Mutating a nanobody against a Dyella fasciclin domain-containing protein

Our target is a fasciclin domain-containing protein from Dyella: MITQVNNHKSHYTLVDLIDSSGPFTILRRALDIAGLSVMLSASGPYTLFAPNDRAFAKLPKGTVEHWLRAENRSDLLSVLKYHIFPGLASSADVGTMSHPKMLQGQATFITKEGDRIRIDGSNLIGVDMVSSNGVIHMIDTVMQPWHE

Our starting binder is this nanobody, numbered sequentially along the chain: EVQLVESGGGLVQAGDSLRLSCTASGRTSLIPITAWFRQAPGKEREFVSVIRWASGSTDYADSVRGRFSISADSAKNTVYLQMNSLKPEDTAVYYCAVSFFPSLSDLSDEDEYNHWGQGTQVTVSS

The predicted pose of the binder on its target:
């Protein structure tokens, strides 16, 4: 049984794809500052629920600047790990989940209405970008971990 | 790094045809979807047409359906927009855009596209 993908198999890691996918400039910088780029370049498999730049723009003014300051690095790391699922999850796999545990440690909540999939209320607006070490799904809002 | 270069725009008369080209370079093996958008002066950018590379399936905005045809040449990394029966209302800057995601929730939403060309002007005189 052949399980290998054809010409679509990526030689690019999750970080390579975020770097080359123009709408992820804030996410790419945040991953670097938080120190997650090495992990996402070298290990896996992971599924990244990637907010685009428009998603970050929906946050209250100053939120991204706050996270990027050195004294707030642990908060940034927590937020970013909340977007990473430790394992491969295609959009079909995600659609069968309810409370996947994220790398950060907390569970997110999946809902599906027809073909529309939401994670913590964020819409998956682009799905199944396959990398050498995982899968990327684009989301339209930034998810934030729970605080009690 | 993907770069997109549009060409083929110009000034034509109503009823004429034009063929636009969008040539991709760089990491082109990552491109499952290419679309055309356009922006008329003073208006928001709007969807024109899309092609999915793997299946060859296409779609069109209602305003151009039946007049415009999108096609692809994988050997040249080029997508074409054949525009027939042009109208003054088709006057706009035409942009090609690509997505690295094989499936998008709304093919007409410009925010779901990753890279854009600089655009080519099409002017249709009455």
């Amino acid at each position: 049984m052949i399980t290998q993908v054809n010409n679509h198999k990526s030689h690019y890691t999750l970080v390579d794809l975020i770097d080359s996918s123009g709408p992820f400039t804030i996410l790419r910088r945040a991953l670097d500052i938080a120190g997650l780029s090495v992990m996402l370049s070298a290990s896996g498999p992971y599924t990244l629920f990637a907010p685009n730049d428009r998603a970050f723009a929906k946050l209250p003014k100053g939120t991204v600047e706050h996270w990027l300051r050195a004294e707030n690095r642990s908060d940034l790391l927590s937020v970013l790990k909340y977007h990473i699922f430790p394992g491969l999850a295609s959009s079909a796999d995600v659609g069968t989940m309810s409370h996947p545990k994220m790398l950060q440690g907390q569970a997110t909540f999946i809902t599906k209405e027809g073909d529309r999939i939401r994670i913590d209320g964020s819409n998956l607006i682009g799905v199944d970008m396959v990398s050498s070490n995982g899968v990327i799904h684009m989301i339209d809002t930034v998810m934030q971990p729970w605080h009690e | 790094e993907v770069q997109l270069v549009e060409s083929g725009g110009g000034l034509v008369q109503a009823g004429d045809s034009l063929r636009l080209s969008c040539t991709a370079s760089g990491r082109t093996s990552l491109i499952p979807i290419t679309a055309w958008f356009r922006q008329a002066p003073g208006k928001e950018r709007e969807f024109v047409s899309v092609i999915r590379w793997a299946s060859g399936s296409t779609d069109y905005a209602d305003s151009v359906r039946g007049r415009f045809s999108i096609s692809a040449d994988s050997a040249k990394n080029t997508v074409y927009l054949q525009m027939n029966s042009l109208k003054p209302e088709d006057t706009a800057v035409y942009y090609c855009a690509v997505s690295f995601f094989p499936s998008l929730s709304d093919l007409s939403d410009e925010d779901e596209y990753n890279h854009w060309g600089q655009g080519t002007q099409v002017t249709v005189s009455s």

Every structure and binding outcome here is computed, and none is measured.

1. We begin with two binder mutations, L30S and L104F. Leu30, in CDR1, rests against the target's Tyr12, while Leu104, in CDR3, grazes its Ile125, Gly126 and Met138. When binding is modelled, the pair hurts it, so we keep the starting design. The variant cannot be placed reliably on the target. Serine may offer that tyrosine too little nonpolar surface, but the bulkier Phe104 could equally be responsible.

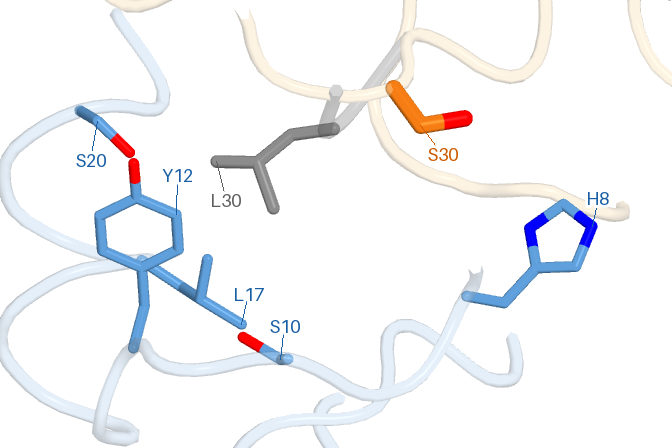
L30S is overlaid on the earlier pose near target Tyr12 and Leu17, with the old side chain gray, the new one orange and target residues blue. The close-ups each come from a single predicted structure, whose polar contacts are dashed; the text follows the consensus of the predictions, so the two can differ.

2. Next comes N114F, in CDR3, where Asn114 lies against the target's Ser21 and Pro23. The predicted grip tightens, and this becomes the best design so far. Phe114 keeps target Pro23 and reaches Met138, nonpolar neighbors that probably suit a ring better than an amide. The gain comes even though binder Asp109 loses its salt bridge to target Arg54.

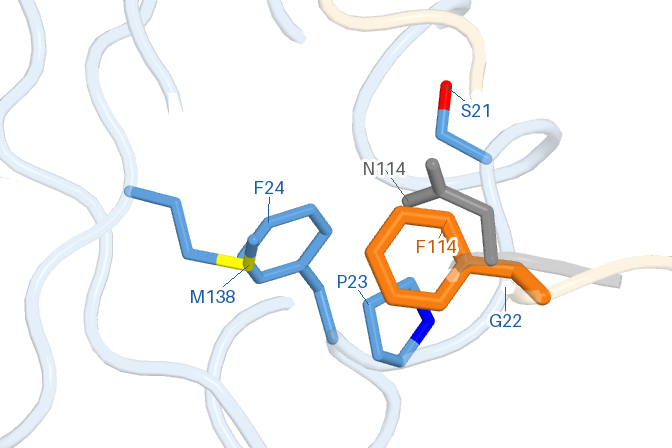
N114F is shown with target Ser21, Pro23, Phe24 and Met138.

3. Now consider F101W. Phe101, in CDR3, nestles among the target's Phe24 and strand residues Gly126, Val127, Met129, Ile136, His137 and Met138. With tryptophan, the modelled association seems to deteriorate sharply, so phenylalanine stays. Trp101 keeps those neighbors and adds a hydrogen bond to the backbone of target Ser21, but binder Arg27 and Leu30 come away from target Tyr12. The larger ring may fit only at the expense of surrounding contacts.

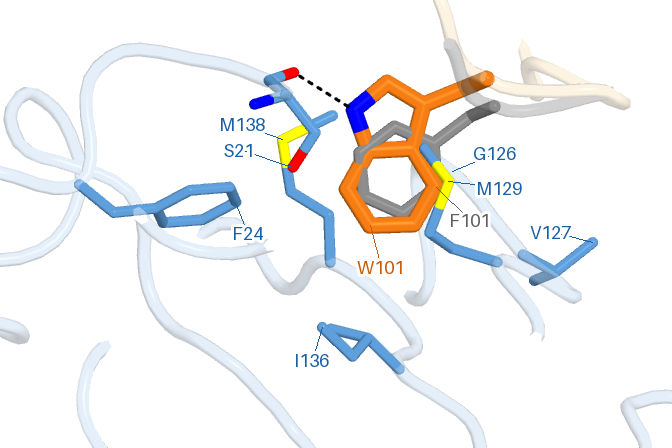
F101W is shown among target Ser21, Phe24, Val127, Met129, Ile136 and Met138.

4. This variant combines S103Y and D109G. Ser103 shares a backbone hydrogen bond with target Val127, and Asp109 now has no stable partner on the target. The pair is expected to leave binding about as is, and we do not carry it forward. Tyr103 keeps the bond, which needs no particular side chain, and leans on Val127 without evident net benefit.

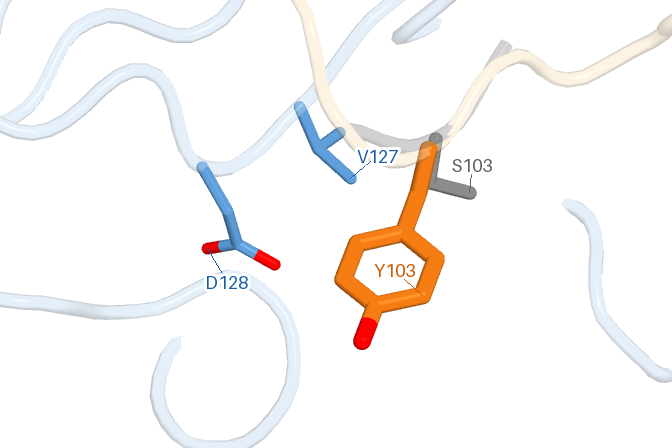
S103Y is shown beside target Val127 and Asp128.

5. We turn to P32D with S103R. Pro32, in CDR1, only brushes target Val5, and Ser103 has its backbone bond to target Val127. In the computed comparison the pair helps binding, and both mutations stay. Asp32 forms a hydrogen bond with target Asn6 and a salt bridge with Lys9, while binder Ser29 and Leu30 engage target His8 and Lys9, respectively. Arg103 keeps the backbone bond and lies along Val127. Better anchoring of CDR1 is a plausible reason, though we cannot divide the credit.

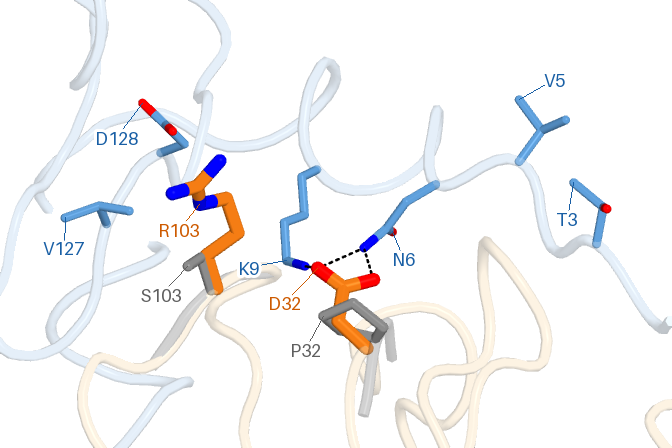
P32D and S103R are shown with target Asn6, Lys9, Val127 and Asp128.

6. The binder is now altered by S29R and E112L. Ser29 touches target His8, and Glu112 touches target Ile125. The predicted grip is tightened, giving us a new best design so far. Arg29 hardly reaches His8, but Leu112 spans target Ile125 and Met138. Binder Asp109 regains its salt bridge to target Arg54, while CDR1 loses contacts with target Lys9. Leucine probably suits this nonpolar patch better than a charged glutamate, although it is not tested alone.

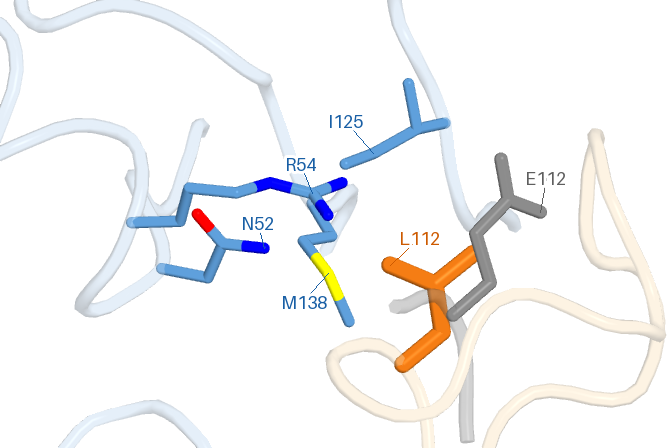
E112L is shown with target Asn52, Arg54, Ile125 and Met138.

7. Take P102S with D111E. Pro102 sits against target Asp128, and Asp111 forms a salt bridge with target Arg54. The modelled association seems to hold at about the same level, and the pair is set aside. Ser102 hydrogen-bonds to the target backbone at Val127 and Asp128. Glu111 touches Arg54 without the bridge, and binder Arg103 loses a salt bridge to Asp128. The new hydrogen bonds may roughly offset the lost charge pairs.

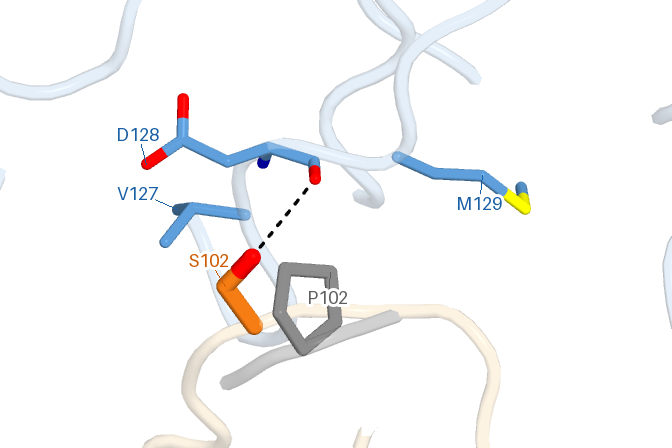
P102S is shown beside target Val127, Asp128 and Met129.

8. Next are G56L and F100V. Gly56, in CDR2, makes no lasting contact, while Phe100 rests on target Met129. The pair is expected to weaken binding, so we keep neither. Leu56 finds no steady partner. Val100 still touches Met129 and gains a backbone hydrogen bond to target Lys9, but binder Leu30 leaves target Leu17. Valine may fill the space less well, or CDR2 may need glycine's flexibility; the contacts do not settle it.

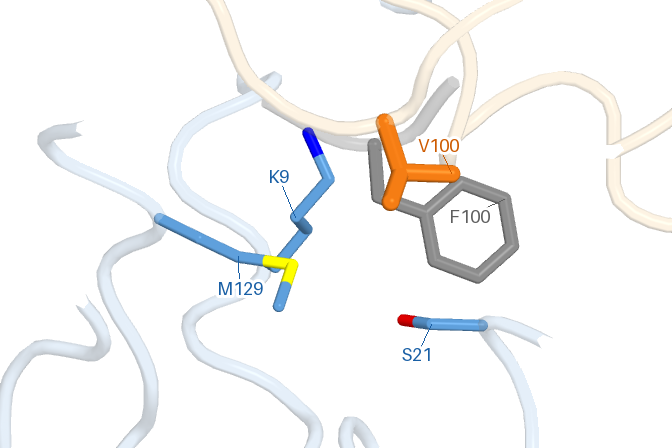
F100V is shown with target Lys9, Ser21 and Met129.

9. Here we have F101Y with L112A. Phe101 occupies its largely nonpolar pocket, and Leu112 covers target Ile125 and Met138. When binding is computed, the pair hurts it badly, and both are dropped. Tyr101 loses target Phe24 and His137, and Ala112 only skims the leucine's partners. A hydroxyl is costly to bury and alanine covers little surface, so either or both could be responsible.

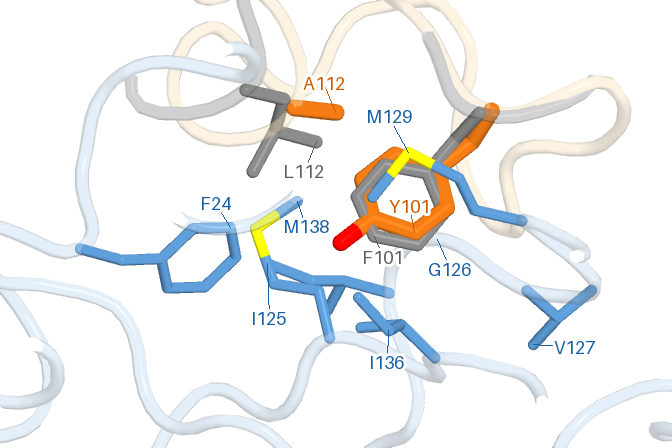
F101Y and L112A are shown with target Phe24, Ile125, Val127, Ile136 and Met138.

10. The binder is altered by R103L alone. Arg103 has a backbone bond and close contact with target Val127, a hydrogen bond to Ser91 and a salt bridge to Asp128. The predicted grip loosens greatly, so arginine stays. Leu103 loses all of these and merely grazes target Ile125, Gly126 and Met138, while the backbone bond passes to binder Pro102. Since serine and tyrosine both support that bond at position 103, the likely trouble is a rearranged loop as well as lost polar contacts.

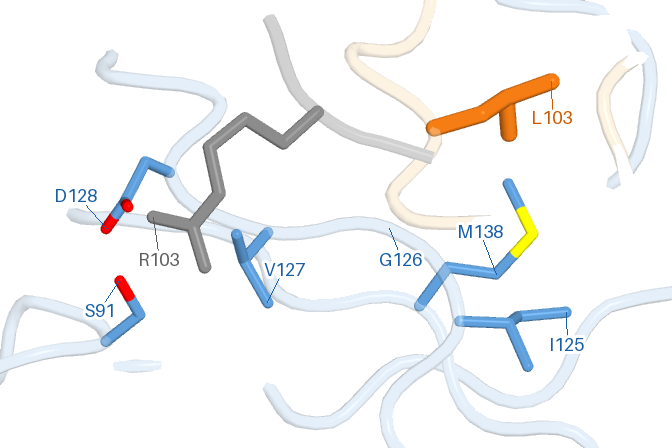
R103L is shown with target Ser91, Ile125, Val127 and Asp128.

11. We move to R27W and L30F. Arg27 and Leu30 both touch target Tyr12, and the leucine also meets target Leu17. With this pair, the modelled association seems to deteriorate, and the best design so far stands. Trp27 moves to target Ser20, while Phe30 keeps the leucine's partners and adds target His8 and Lys9. However, CDR3 loses contacts with target Met129, Met138 and Arg54. Extra bulk in one loop may unsettle the other.

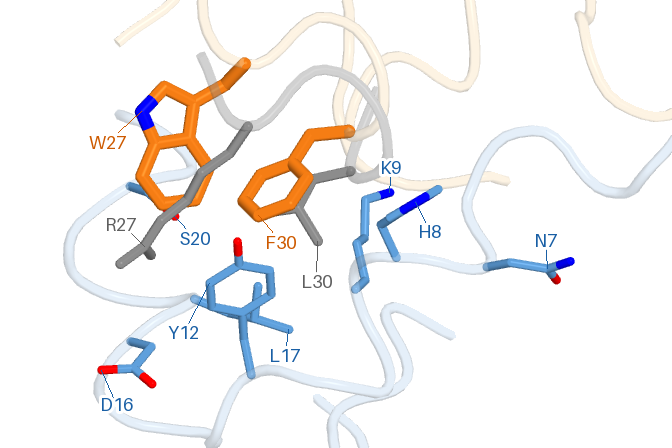
R27W and L30F are shown with target His8, Lys9, Tyr12, Leu17 and Ser20.

12. Now take F101R with Y113M. Phe101 sits in its pocket, and Tyr113 lightly brushes target Pro23. The pair is expected to weaken binding severely and is discarded. No dependable arrangement of the complex emerges, so we have no new contacts to read. A charge in a nonpolar pocket is a likely problem, though losing the tyrosine may also matter.

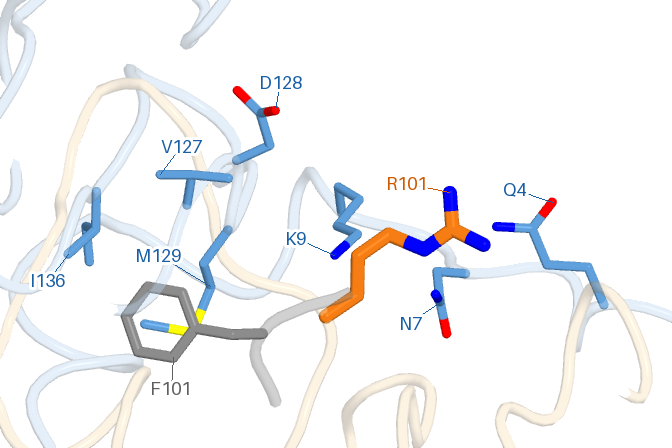
F101R is overlaid on the earlier pose near target Lys9, Val127, Asp128, Met129 and Ile136.

13. This variant carries D111T and Y113Q. Asp111 pairs with target Arg54, and Tyr113 has that faint contact with target Pro23. Modelling finds that binding suffers greatly, so neither is kept. Again the binder's position is uncertain. Threonine cannot form the salt bridge, and Tyr113 may help shape CDR3, but we cannot separate these explanations.

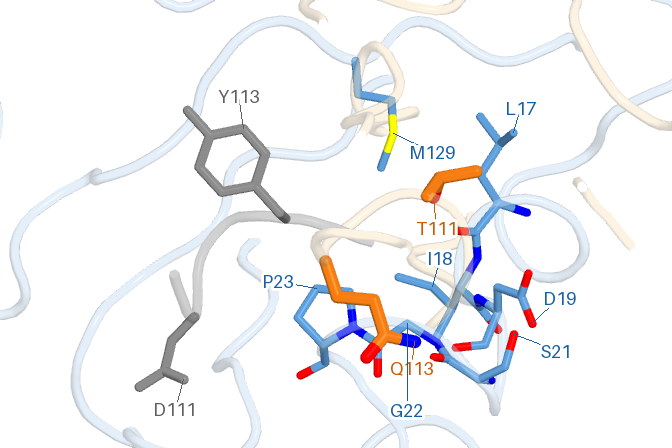
D111T and Y113Q are overlaid on the earlier pose near target Asp19, Ser21, Gly22 and Pro23.

14. The binder is altered by R29M, F100I and L104Y. Arg29 skims target His8, Phe100 touches target Met129, and Leu104 grazes target Ile125 and Gly126. The predicted grip is much looser, and we leave all three behind. Met29 settles against His8, Ile100 keeps Met129 and adds target Lys9 and Ser21, and Tyr104 remains peripheral. Elsewhere, contacts with target Tyr12, Leu17 and Ser91 are lost. This mixed exchange does not readily explain so large a drop.

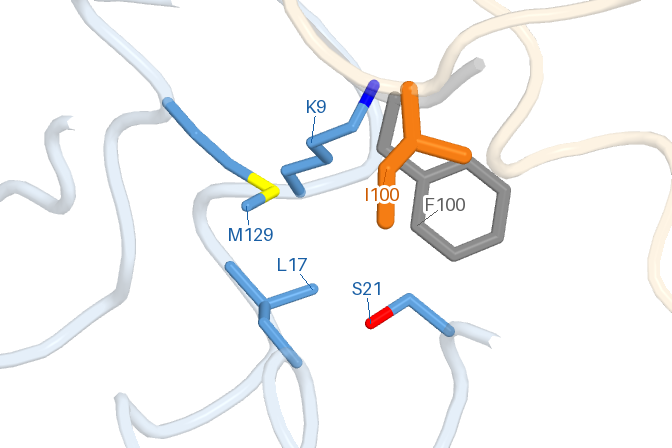
F100I is shown with target Lys9, Leu17, Ser21 and Met129.

15. Consider L30V, P102F and F114I. Leu30 touches target Tyr12 and Leu17, Pro102 touches target Asp128, and Phe114 now spreads over target Gly22, Pro23, Phe24 and Met129. The modelled association seems to deteriorate steeply, so none is retained. The binder shifts: Val30 meets target Val5, Phe102 bonds through its backbone to target Val127, and Ile114 keeps only Pro23. Binder Arg103 also loses target Ser91 and Asp128. Reduced nonpolar coverage may contribute, as may losing proline's rigidity.

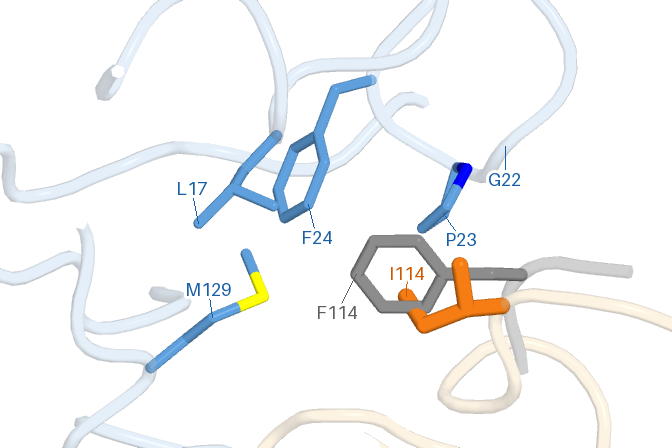
F114I is shown with target Gly22, Pro23, Phe24 and Met129.

16. We come to L107D, E110A and D111E. Leu107 and Glu110 have no stable target contact, and Asp111 bridges to target Arg54. The set is expected to improve binding, and we keep it. Asp107 and Ala110 remain without steady partners, while Glu111 preserves the bridge. The binder shifts, bringing its Leu30 and Asp32 onto target Lys9 but giving up contacts with target Leu17, Met129 and Asp128. Glutamate's longer reach may permit this, yet D111E brings no net gain alongside P102S, so the cause remains open.

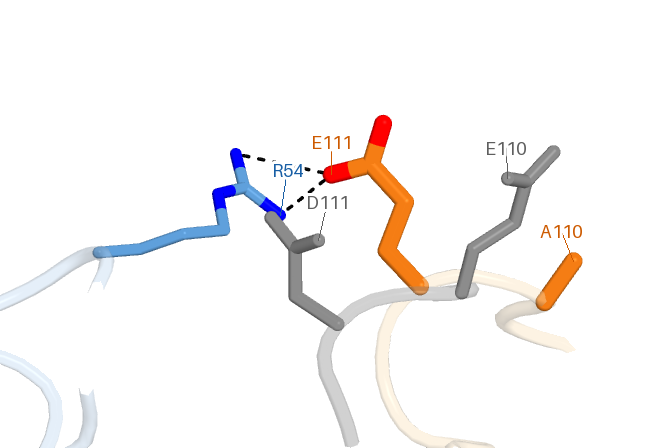
D111E and E110A are shown with target Arg54.

That variant is the best overall. It carries S29R, P32D, S103R, L107D, E110A, D111E, E112L and N114F, has a confidently modelled interface, and is predicted to bind far better than the start.

Its sequence is: EVQLVESGGGLVQAGDSLRLSCTASGRTRLIDITAWFRQAPGKEREFVSVIRWASGSTDYADSVRGRFSISADSAKNTVYLQMNSLKPEDTAVYYCAVSFFPRLSDDSDAELYFHWGQGTQVTVSS

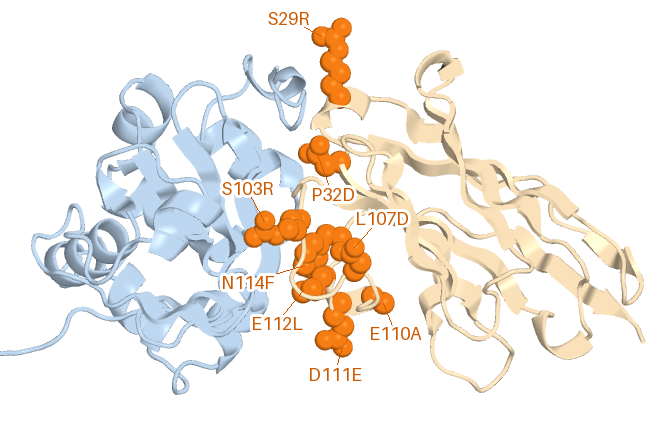
The whole final complex shows the target in pale blue, the binder in pale orange and the side chains that differ from the start as orange spheres.

So what does this target want? The predictions favor a nonpolar center supplied by CDR3. Binder Phe101 fills the pocket around target Phe24, Val127, Met129, Ile136 and Met138. An aromatic ring at binder position 114 covers target Pro23, and a leucine at 112 probably suits target Ile125.

Around that center, they favor backbone hydrogen bonds from binder Arg103 and Ser105 to the target strand at Val127 and Ile125, with the arginine also reaching target Ser91. Acidic side chains at binder positions 32 and 111 meet target Lys9 and Arg54, and binder Arg27 and Leu30 hold target Tyr12.

The predictions argue most directly against tryptophan at binder position 101 and leucine at 103. Variants that put tyrosine or arginine at 101, or replace the binder's Leu30, Phe100, Leu104 or Tyr113, also fare poorly, though always with other mutations present. Above all, the predictions favor side chains that fit without disturbing their neighbors, since a contact gained in one place can cost more somewhere else.